The target is a bacterial four helix bundle protein.

Target sequence: MALARDVYQLTRSFPSEEKFGLVSQMRRAAVSIPSNIAEGQARKSTGEFVQFISTAEGSLAELDTQVQLSVDLGFSDPTHVARVSDAVTELKRMLNGLRRSLLKR

Starting minibinder sequence: MSEAYYRERLQYLASRIYLEVAYLATGEEPTEEELEALYEEVRSDDEKAEALKAKLREHPGVSSEEQLEAIVEQIRRAAFR

Predicted starting complex, target first:
Amino acid sequence: MALARDVYQLTRSFPSEEKFGLVSQMRRAAVSIPSNIAEGQARKSTGEFVQFISTAEGSLAELDTQVQLSVDLGFSDPTHVARVSDAVTELKRMLNGLRRSLLKR
Amino acid sequence: MSEAYYRERLQYLASRIYLEVAYLATGEEPTEEELEALYEEVRSDDEKAEALKAKLREHPGVSSEEQLEAIVEQIRRAAFR
Repeated sequence: MALARDVYQLTRSFPSEEKFGLVSQMRRAAVSIPSNIAEGQARKSTGEFVQFISTAEGSLAELDTQVQLSVDLGFSDPTHVARVSDAVTELKRMLNGLRRSLLKR
Repeated sequence: MSEAYYRERLQYLASRIYLEVAYLATGEEPTEEELEALYEEVRSDDEKAEALKAKLREHPGVSSEEQLEAIVEQIRRAAFR
């Protein structure tokens, strides 16, 4: 899975006027998700880790919405949309699984 | 699946995303071999780790120096495969 690569490829076809709008927002989300996972894992408490997971899940939801908006606006290549959507779905499943495991403690 | 499974899988995926962003910021799509080489360089060379942090610091998805340090530590502890 290559979320950042897939998001960068998807957003390359967007109109230039979106460079500081939707392109920037989507590329920010693609990096923010792993950044919050990394910071959460560096924390000492399970409660803090769960909070960073929740932040990452928020960024995933944001990215998912932005992908759908790009489809609705006609910016997107369907092949790239499918790759990003699949990656988002897998990450949601994995973050949910990790959260459940941490809370079973 | 166990916590260890999910933690290790997410750690691996997160490490690859950072290395991909570093290469994509240069305007070139890296090969798998180039990503693996960068990954190993960051693990073994403090100067390369600082260079990665410098590139990531400019990215709006990274919000703090604490995140940058956590990213490098995650790469150094991750099983790369």

Nothing was tested at the bench, so all the structures and changes in binding described here are computed predictions.

The first variant carried M1P, in the loop at the binder's N-terminus, and was expected to bind about as well as the starting design. Methionine and proline both only grazed target S101, which suggests that this side chain mattered little. Elsewhere, binder Q11 gained a hydrogen bond and packing with target Q41, binder R16 moved near the like-charged target R5, and binder E20 lost touch with target A2. The starting design remained the parent sequence.

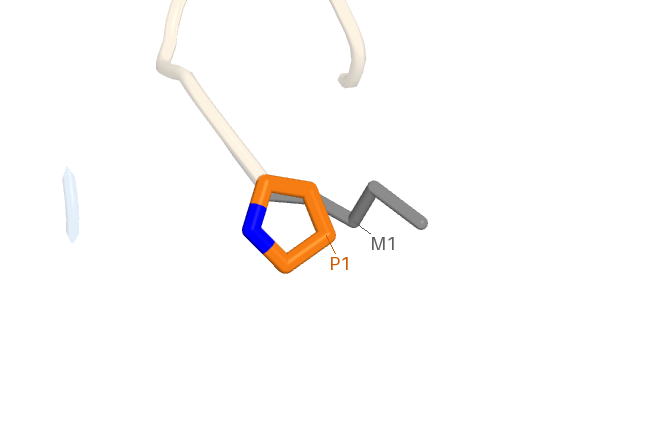
The M1P site, with no target residue near enough to draw; in the close-ups, the old side chain is gray, the new one orange and target residues blue. The close-ups each come from a single predicted structure, whose polar contacts are dashed; some don't hold up in repeat predictions, and the text doesn't count them.

P60N, in a binder loop, gave a variant that was expected to be a weaker binder. The proline had only brushed target R28, yet the asparagine variant could not be placed reliably on the target. So light a contact hardly explains the loss. Proline restricts backbone rotation, and it may have helped to hold the loop in a shape that fitted the target. The mutation was dropped.

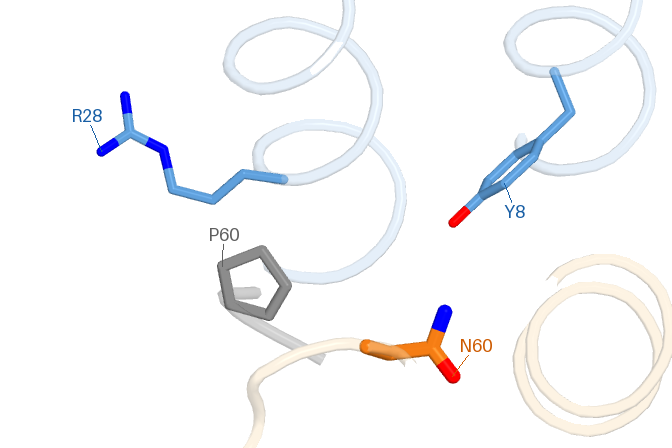
P60N with target Y8 and R28, the variant overlaid on the earlier design's pose.

A weaker binder was also predicted for R7M, in the binder's first helix. The arginine had rested against target F49, with its positive charge near that of target R105. Methionine removed this apparent repulsion, but the variant had no dependable binding pose. Arginine can lie against an aromatic ring while offering hydrogen bonds at its tip, and that combination may have outweighed the cost of the neighboring charge. R7 was retained.

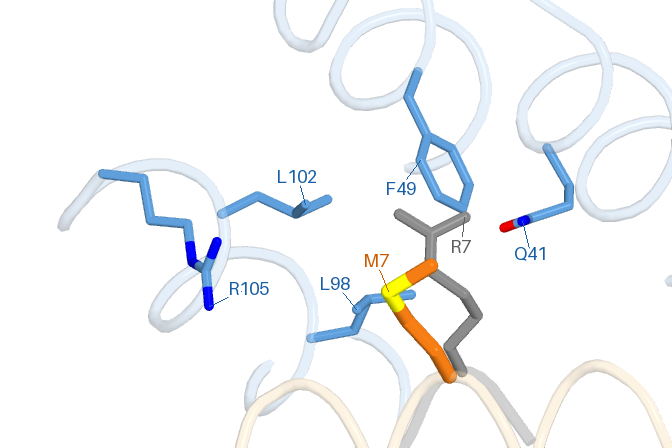
R7M among target Q41, F49, L98, L102 and R105.

Two positions along the same helix, R9L was expected to weaken binding. The arginine had lain against target M94, a nonpolar partner that might seem to suit leucine, but the variant's placement was uncertain. One possible reason is that the long arginine could supply nonpolar contact through its stem while keeping a charged tip available, which a short, branched leucine cannot do. The parent sequence was unchanged.

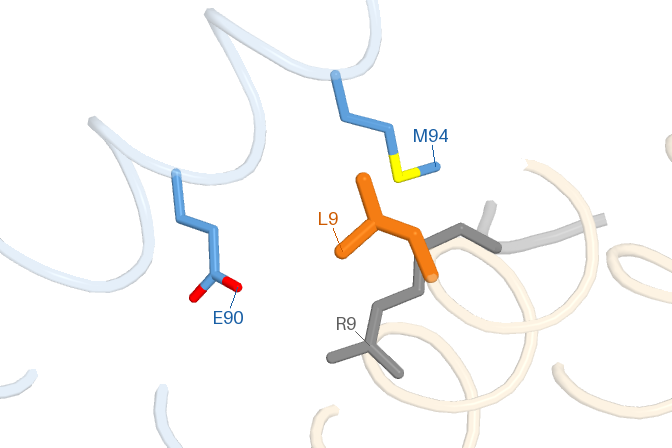
R9L beside target E90 and M94.

With A22P, later in the first helix, the design was expected to be a much stronger binder. Neither alanine nor proline made a lasting contact with the target, and the differences appeared elsewhere. Binder R7 and Q11 both gained hydrogen bonds to target Q41, and Q11 also nestled against it. Meanwhile, binder R9 lost contact with target M94, binder L10 with target I37, and binder Y18 gave up a hydrogen bond to target S35.

These exchanges do not readily explain so large a gain, especially as the Q11 contacts had also appeared with M1P, to no net effect. Proline lacks a backbone NH and tends to bend a helix, so it may have adjusted how this one met the target. The A22P variant became the parent sequence.

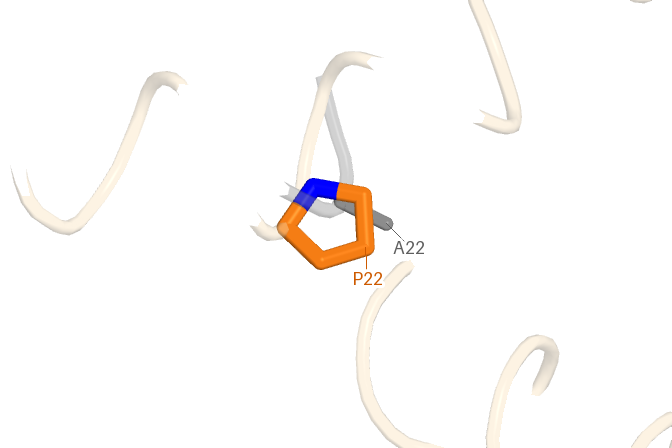
The A22P site, where no target residue lies close enough to be shown.

Q67R, in the binder's fourth helix, produced what was expected to be a weaker binder than the new parent. The glutamine had touched target S35 and E39 and hydrogen bonded to E39. Arginine kept the contact with E39, formed a salt bridge with it, and hydrogen bonded to target S35 and N36. Binder L10 regained target I37, while binder Q11 lost its hydrogen bond to target Q41. The attractive new pairings may not have repaid the cost of ordering and partly dehydrating a long, charged side chain. Glutamine was kept.

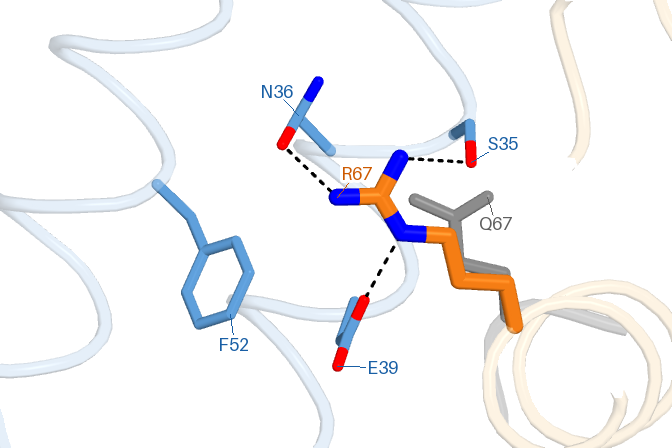
Q67R with target S35, N36, E39 and F52.

The charge reversal R16E, in the first helix, was predicted to make a far weaker binder. Binder R16 had sat near target R5, so a glutamate might have turned repulsion into attraction, but no trustworthy pose emerged for the variant. The contacts did not account for this. The arginine may have had a role within the binder, which is rich in acidic residues, and it stayed in place.

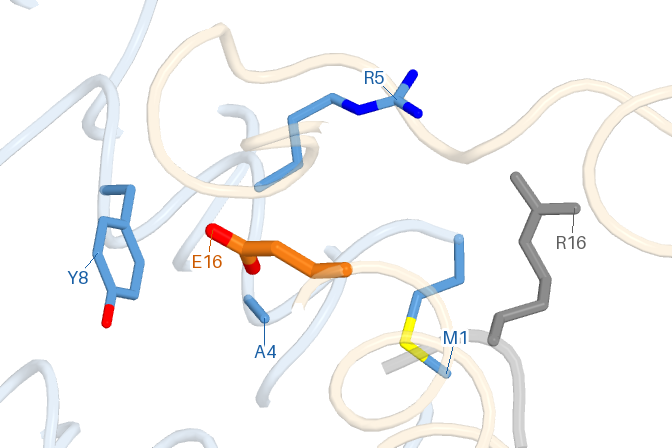
R16E near target M1, A4, R5 and Y8, with the variant superimposed on the earlier design's pose.

Q11L, also in the first helix, was likewise expected to be a much weaker binder. The glutamine had both leaned against target Q41 and hydrogen bonded to it, and with leucine the complex could no longer be modelled with confidence. Leucine is similar in size but has no amide, so the result suggests that target Q41 needed a polar partner here. The mutation was not carried forward.

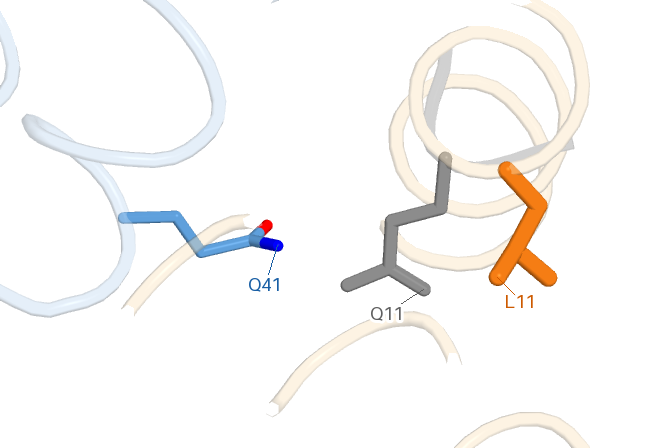
Q11L and target Q41, with the variant placed on the earlier design's pose.

Near the end of the first helix, A25I gave a variant that was expected to be a stronger binder. Like the alanine before it, isoleucine only skimmed target Y8. Farther away, however, binder R9 recovered its contact with target M94, and binder L10 its contact with target I37. The larger nonpolar side chain may have steadied the helix and so improved the fit along its length. A25I joined A22P in the parent sequence.

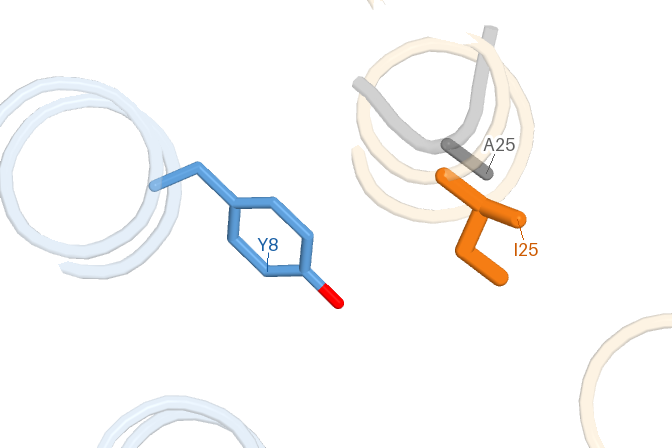
A25I next to target Y8.

Y18F, in the middle of that helix, was also predicted to yield a stronger binder. The tyrosine had lain against target P34 and S35 and, in this parent, again formed a hydrogen bond to S35. Phenylalanine preserved the packing with both residues and gave up the bond. The ring therefore seemed to be the useful part: a partly buried hydroxyl must shed water, and its hydrogen bond does not always repay that cost. Y18F was added to the parent sequence.

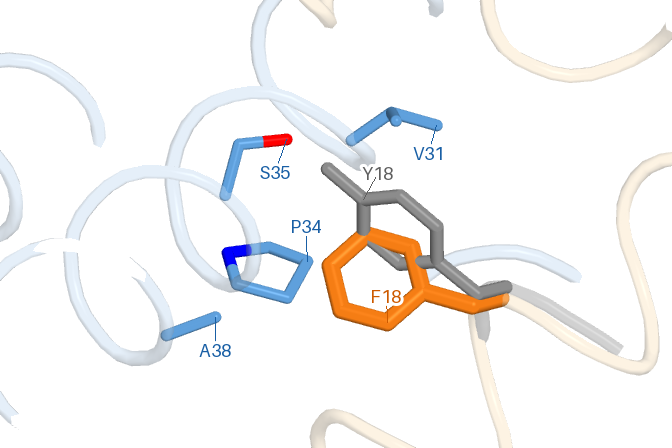
Y18F with target V31, P34, S35 and A38.

A second mutation at first-helix position 16, R16M, was expected to give a weaker binder. Methionine removed the like-charge pairing with target R5 but found no steady partner of its own. In addition, binder loop residue E29 lost its packing with target Q9 and its salt bridge with target R12. Since both acidic and neutral replacements fared worse, the arginine probably offered something beyond its direct contacts, perhaps help in positioning the nearby structure. It was kept again.

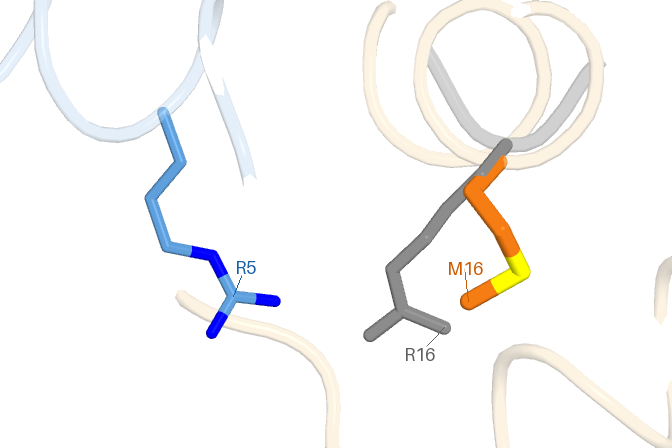
R16M beside target R5.

The loop mutation H59N was expected to make the design a far weaker binder. The histidine had hydrogen bonded to target Y8 and rested on target V31, whereas the asparagine variant had no reliable docked arrangement. Asparagine can also form hydrogen bonds, but it probably lacked the reach and the flat ring needed to serve both partners. H59 remained.

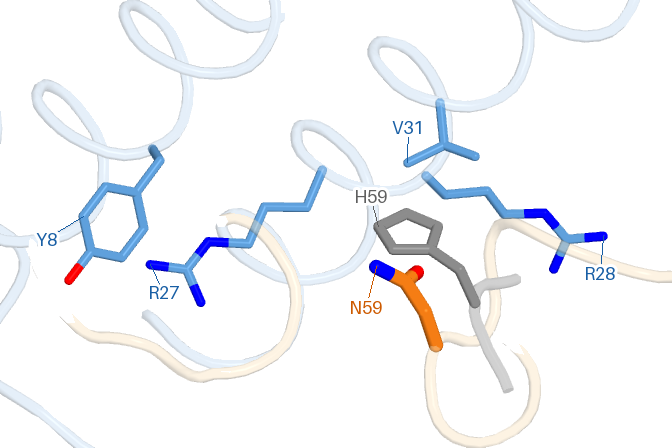
H59N among target Y8, R27, R28 and V31.

Trimming a first-helix side chain with L10A led to a predicted weaker binder. The leucine had filled a hydrophobic patch formed by target I37, M94, L95 and L98, while alanine made only glancing contact with target I37, Q41 and M94. Binder L13 traded target M94 for L91, binder F18 reached target A38, and the backbone of binder G61 gained a hydrogen bond to target S32. These adjustments apparently could not replace the lost nonpolar surface, and the mutation was discarded.

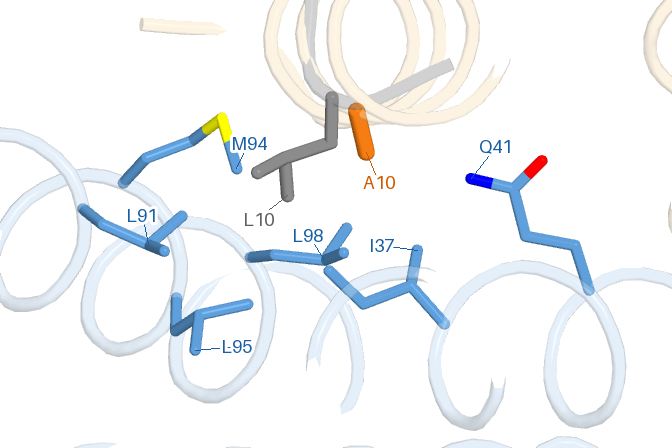
L10A facing target I37, Q41, L91, M94, L95 and L98.

G61S, in the same loop as binder H59 and P60, was expected to be a much weaker binder. The glycine backbone had hydrogen bonded to target S35. Serine lost that bond and lay against target R28 and S32 instead, while binder E29 lost its packing with target Q9 and binder Q67 its packing with target E39. Glycine permits close approaches and unusual backbone angles, so even a small side chain may have displaced the loop. The parent sequence kept its glycine.

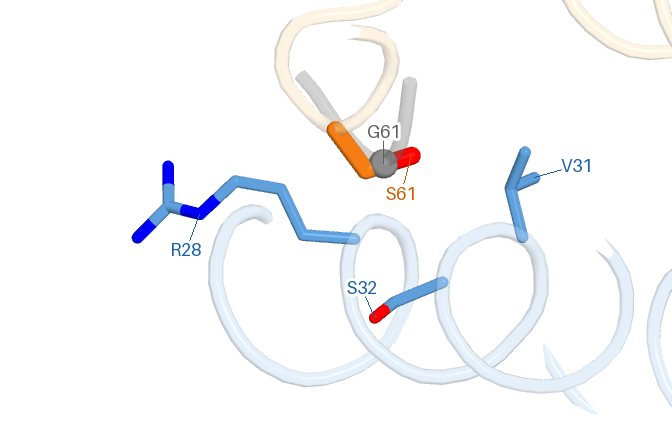
G61S with target R28, V31 and S32.

Back in the first helix, I17Q was predicted to give a weaker binder. The isoleucine had sat against target A4 and P34. Glutamine still touched A4 and added a hydrogen bond to its backbone, but no longer reached P34. Binder Q11 also lost its hydrogen bond to target Q41, and binder E29 its packing with target Q9. A branched, nonpolar side chain seemed to suit this pair of nonpolar target residues better than an amide did, and I17 was retained.

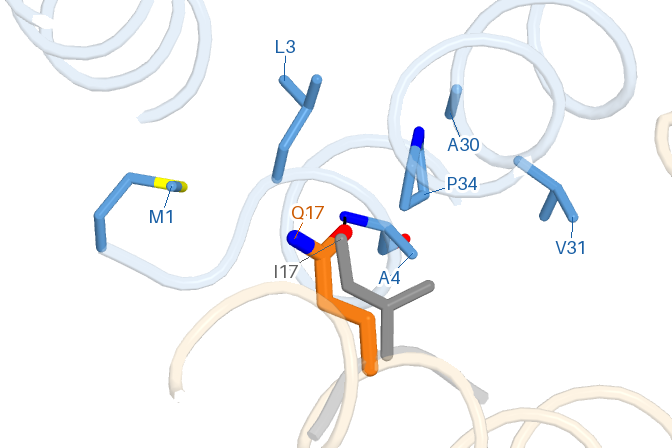
I17Q among target M1, L3, A4, A30, V31 and P34.

The variant with L13P, one turn earlier in the helix, was expected to be a far weaker binder. Leucine had contacted target M1 and M94, and proline kept only M1. Binder R9 lost a salt bridge it had by now formed with target E90, and binder E29 lost its packing with target Q9. In the fourth helix, binder A70 met target E39 and binder E66 drew away from that like charge, evidently too little to compensate. Proline probably both removed useful bulk and distorted the middle of the main binding helix. It was not adopted.

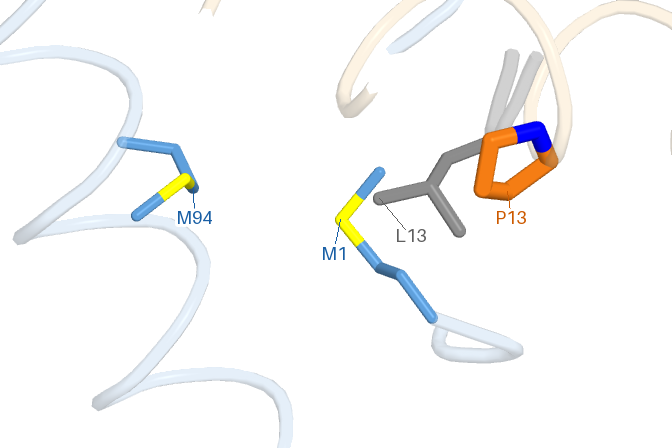
L13P beside target M1 and M94.

G61Y placed a large ring in the binder loop, and this variant too was expected to be a much weaker binder. In place of the glycine's backbone bond to target S35, tyrosine hydrogen bonded to target S24 and lay against target R27, R28 and V31. Binder P60 lost its contact with target R28, and binder Q67 lost both its packing with target S35 and its hydrogen bond to target E39. As with serine, the side chain found new partners while established contacts disappeared, supporting the inference that the loop fitted best with glycine. The mutation was left out.

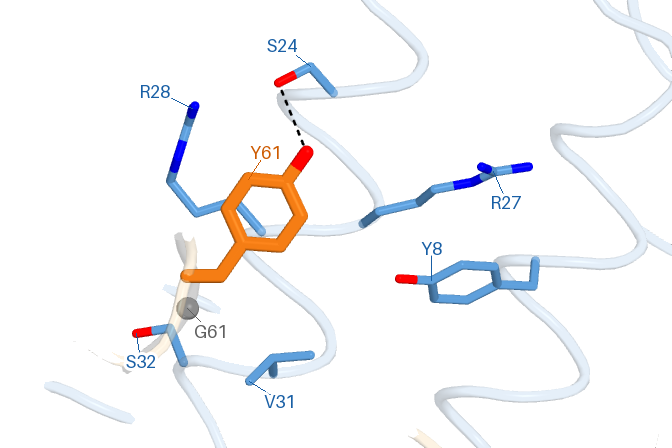
G61Y with target Y8, S24, R27, R28, V31 and S32.

The best design overall combined Y18F, A22P and A25I. It had a confidently modelled interface and was expected to be a far stronger binder than the starting design.

Final sequence: MSEAYYRERLQYLASRIFLEVPYLITGEEPTEEELEALYEEVRSDDEKAEALKAKLREHPGVSSEEQLEAIVEQIRRAAFR

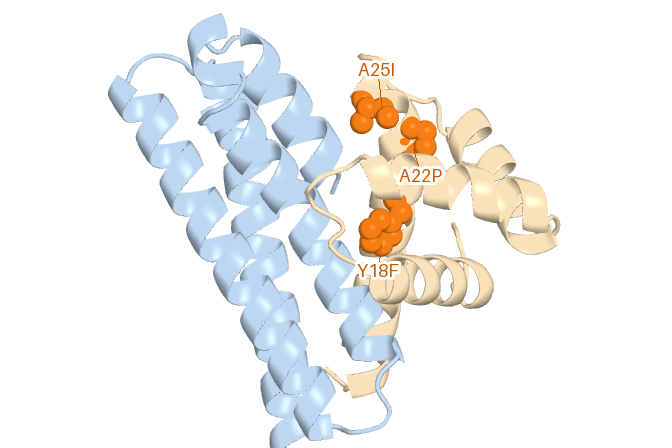
The whole final complex, with the target in pale blue, the binder in pale orange and the side chains that differ from the start as orange spheres.

For this target, the predictions favored a binder whose first helix presented substantial nonpolar side chains: L10 to target I37, M94, L95 and L98; L13 to target M1 and M94; I17 to target A4 and P34; and F18, without a hydroxyl, to target P34 and S35. They favored polar partners alongside these, with binder Q11 at target Q41, binder R7 at target F49, binder R9 at target E90 and M94, and binder Q67 at target S35 and E39. In the loop, they preferred the ring of H59 at target Y8 and V31, followed by proline and glycine. Binder P22 and I25 were favored despite making little or no direct contact. Binder E3, Y6, L24, E29 and Q74 also contributed to the modelled interface, but were never varied.

The predictions argued against shrinking binder L10, making position 17 polar, putting proline at position 13, adding a side chain at position 61, or exchanging the polar residues at positions 7, 9 and 11 for nonpolar ones. They also discouraged replacing binder R7 or R16 merely because a like charge lay nearby, and gave no reward for new hydrogen bonds or salt bridges that came at the expense of the existing fit.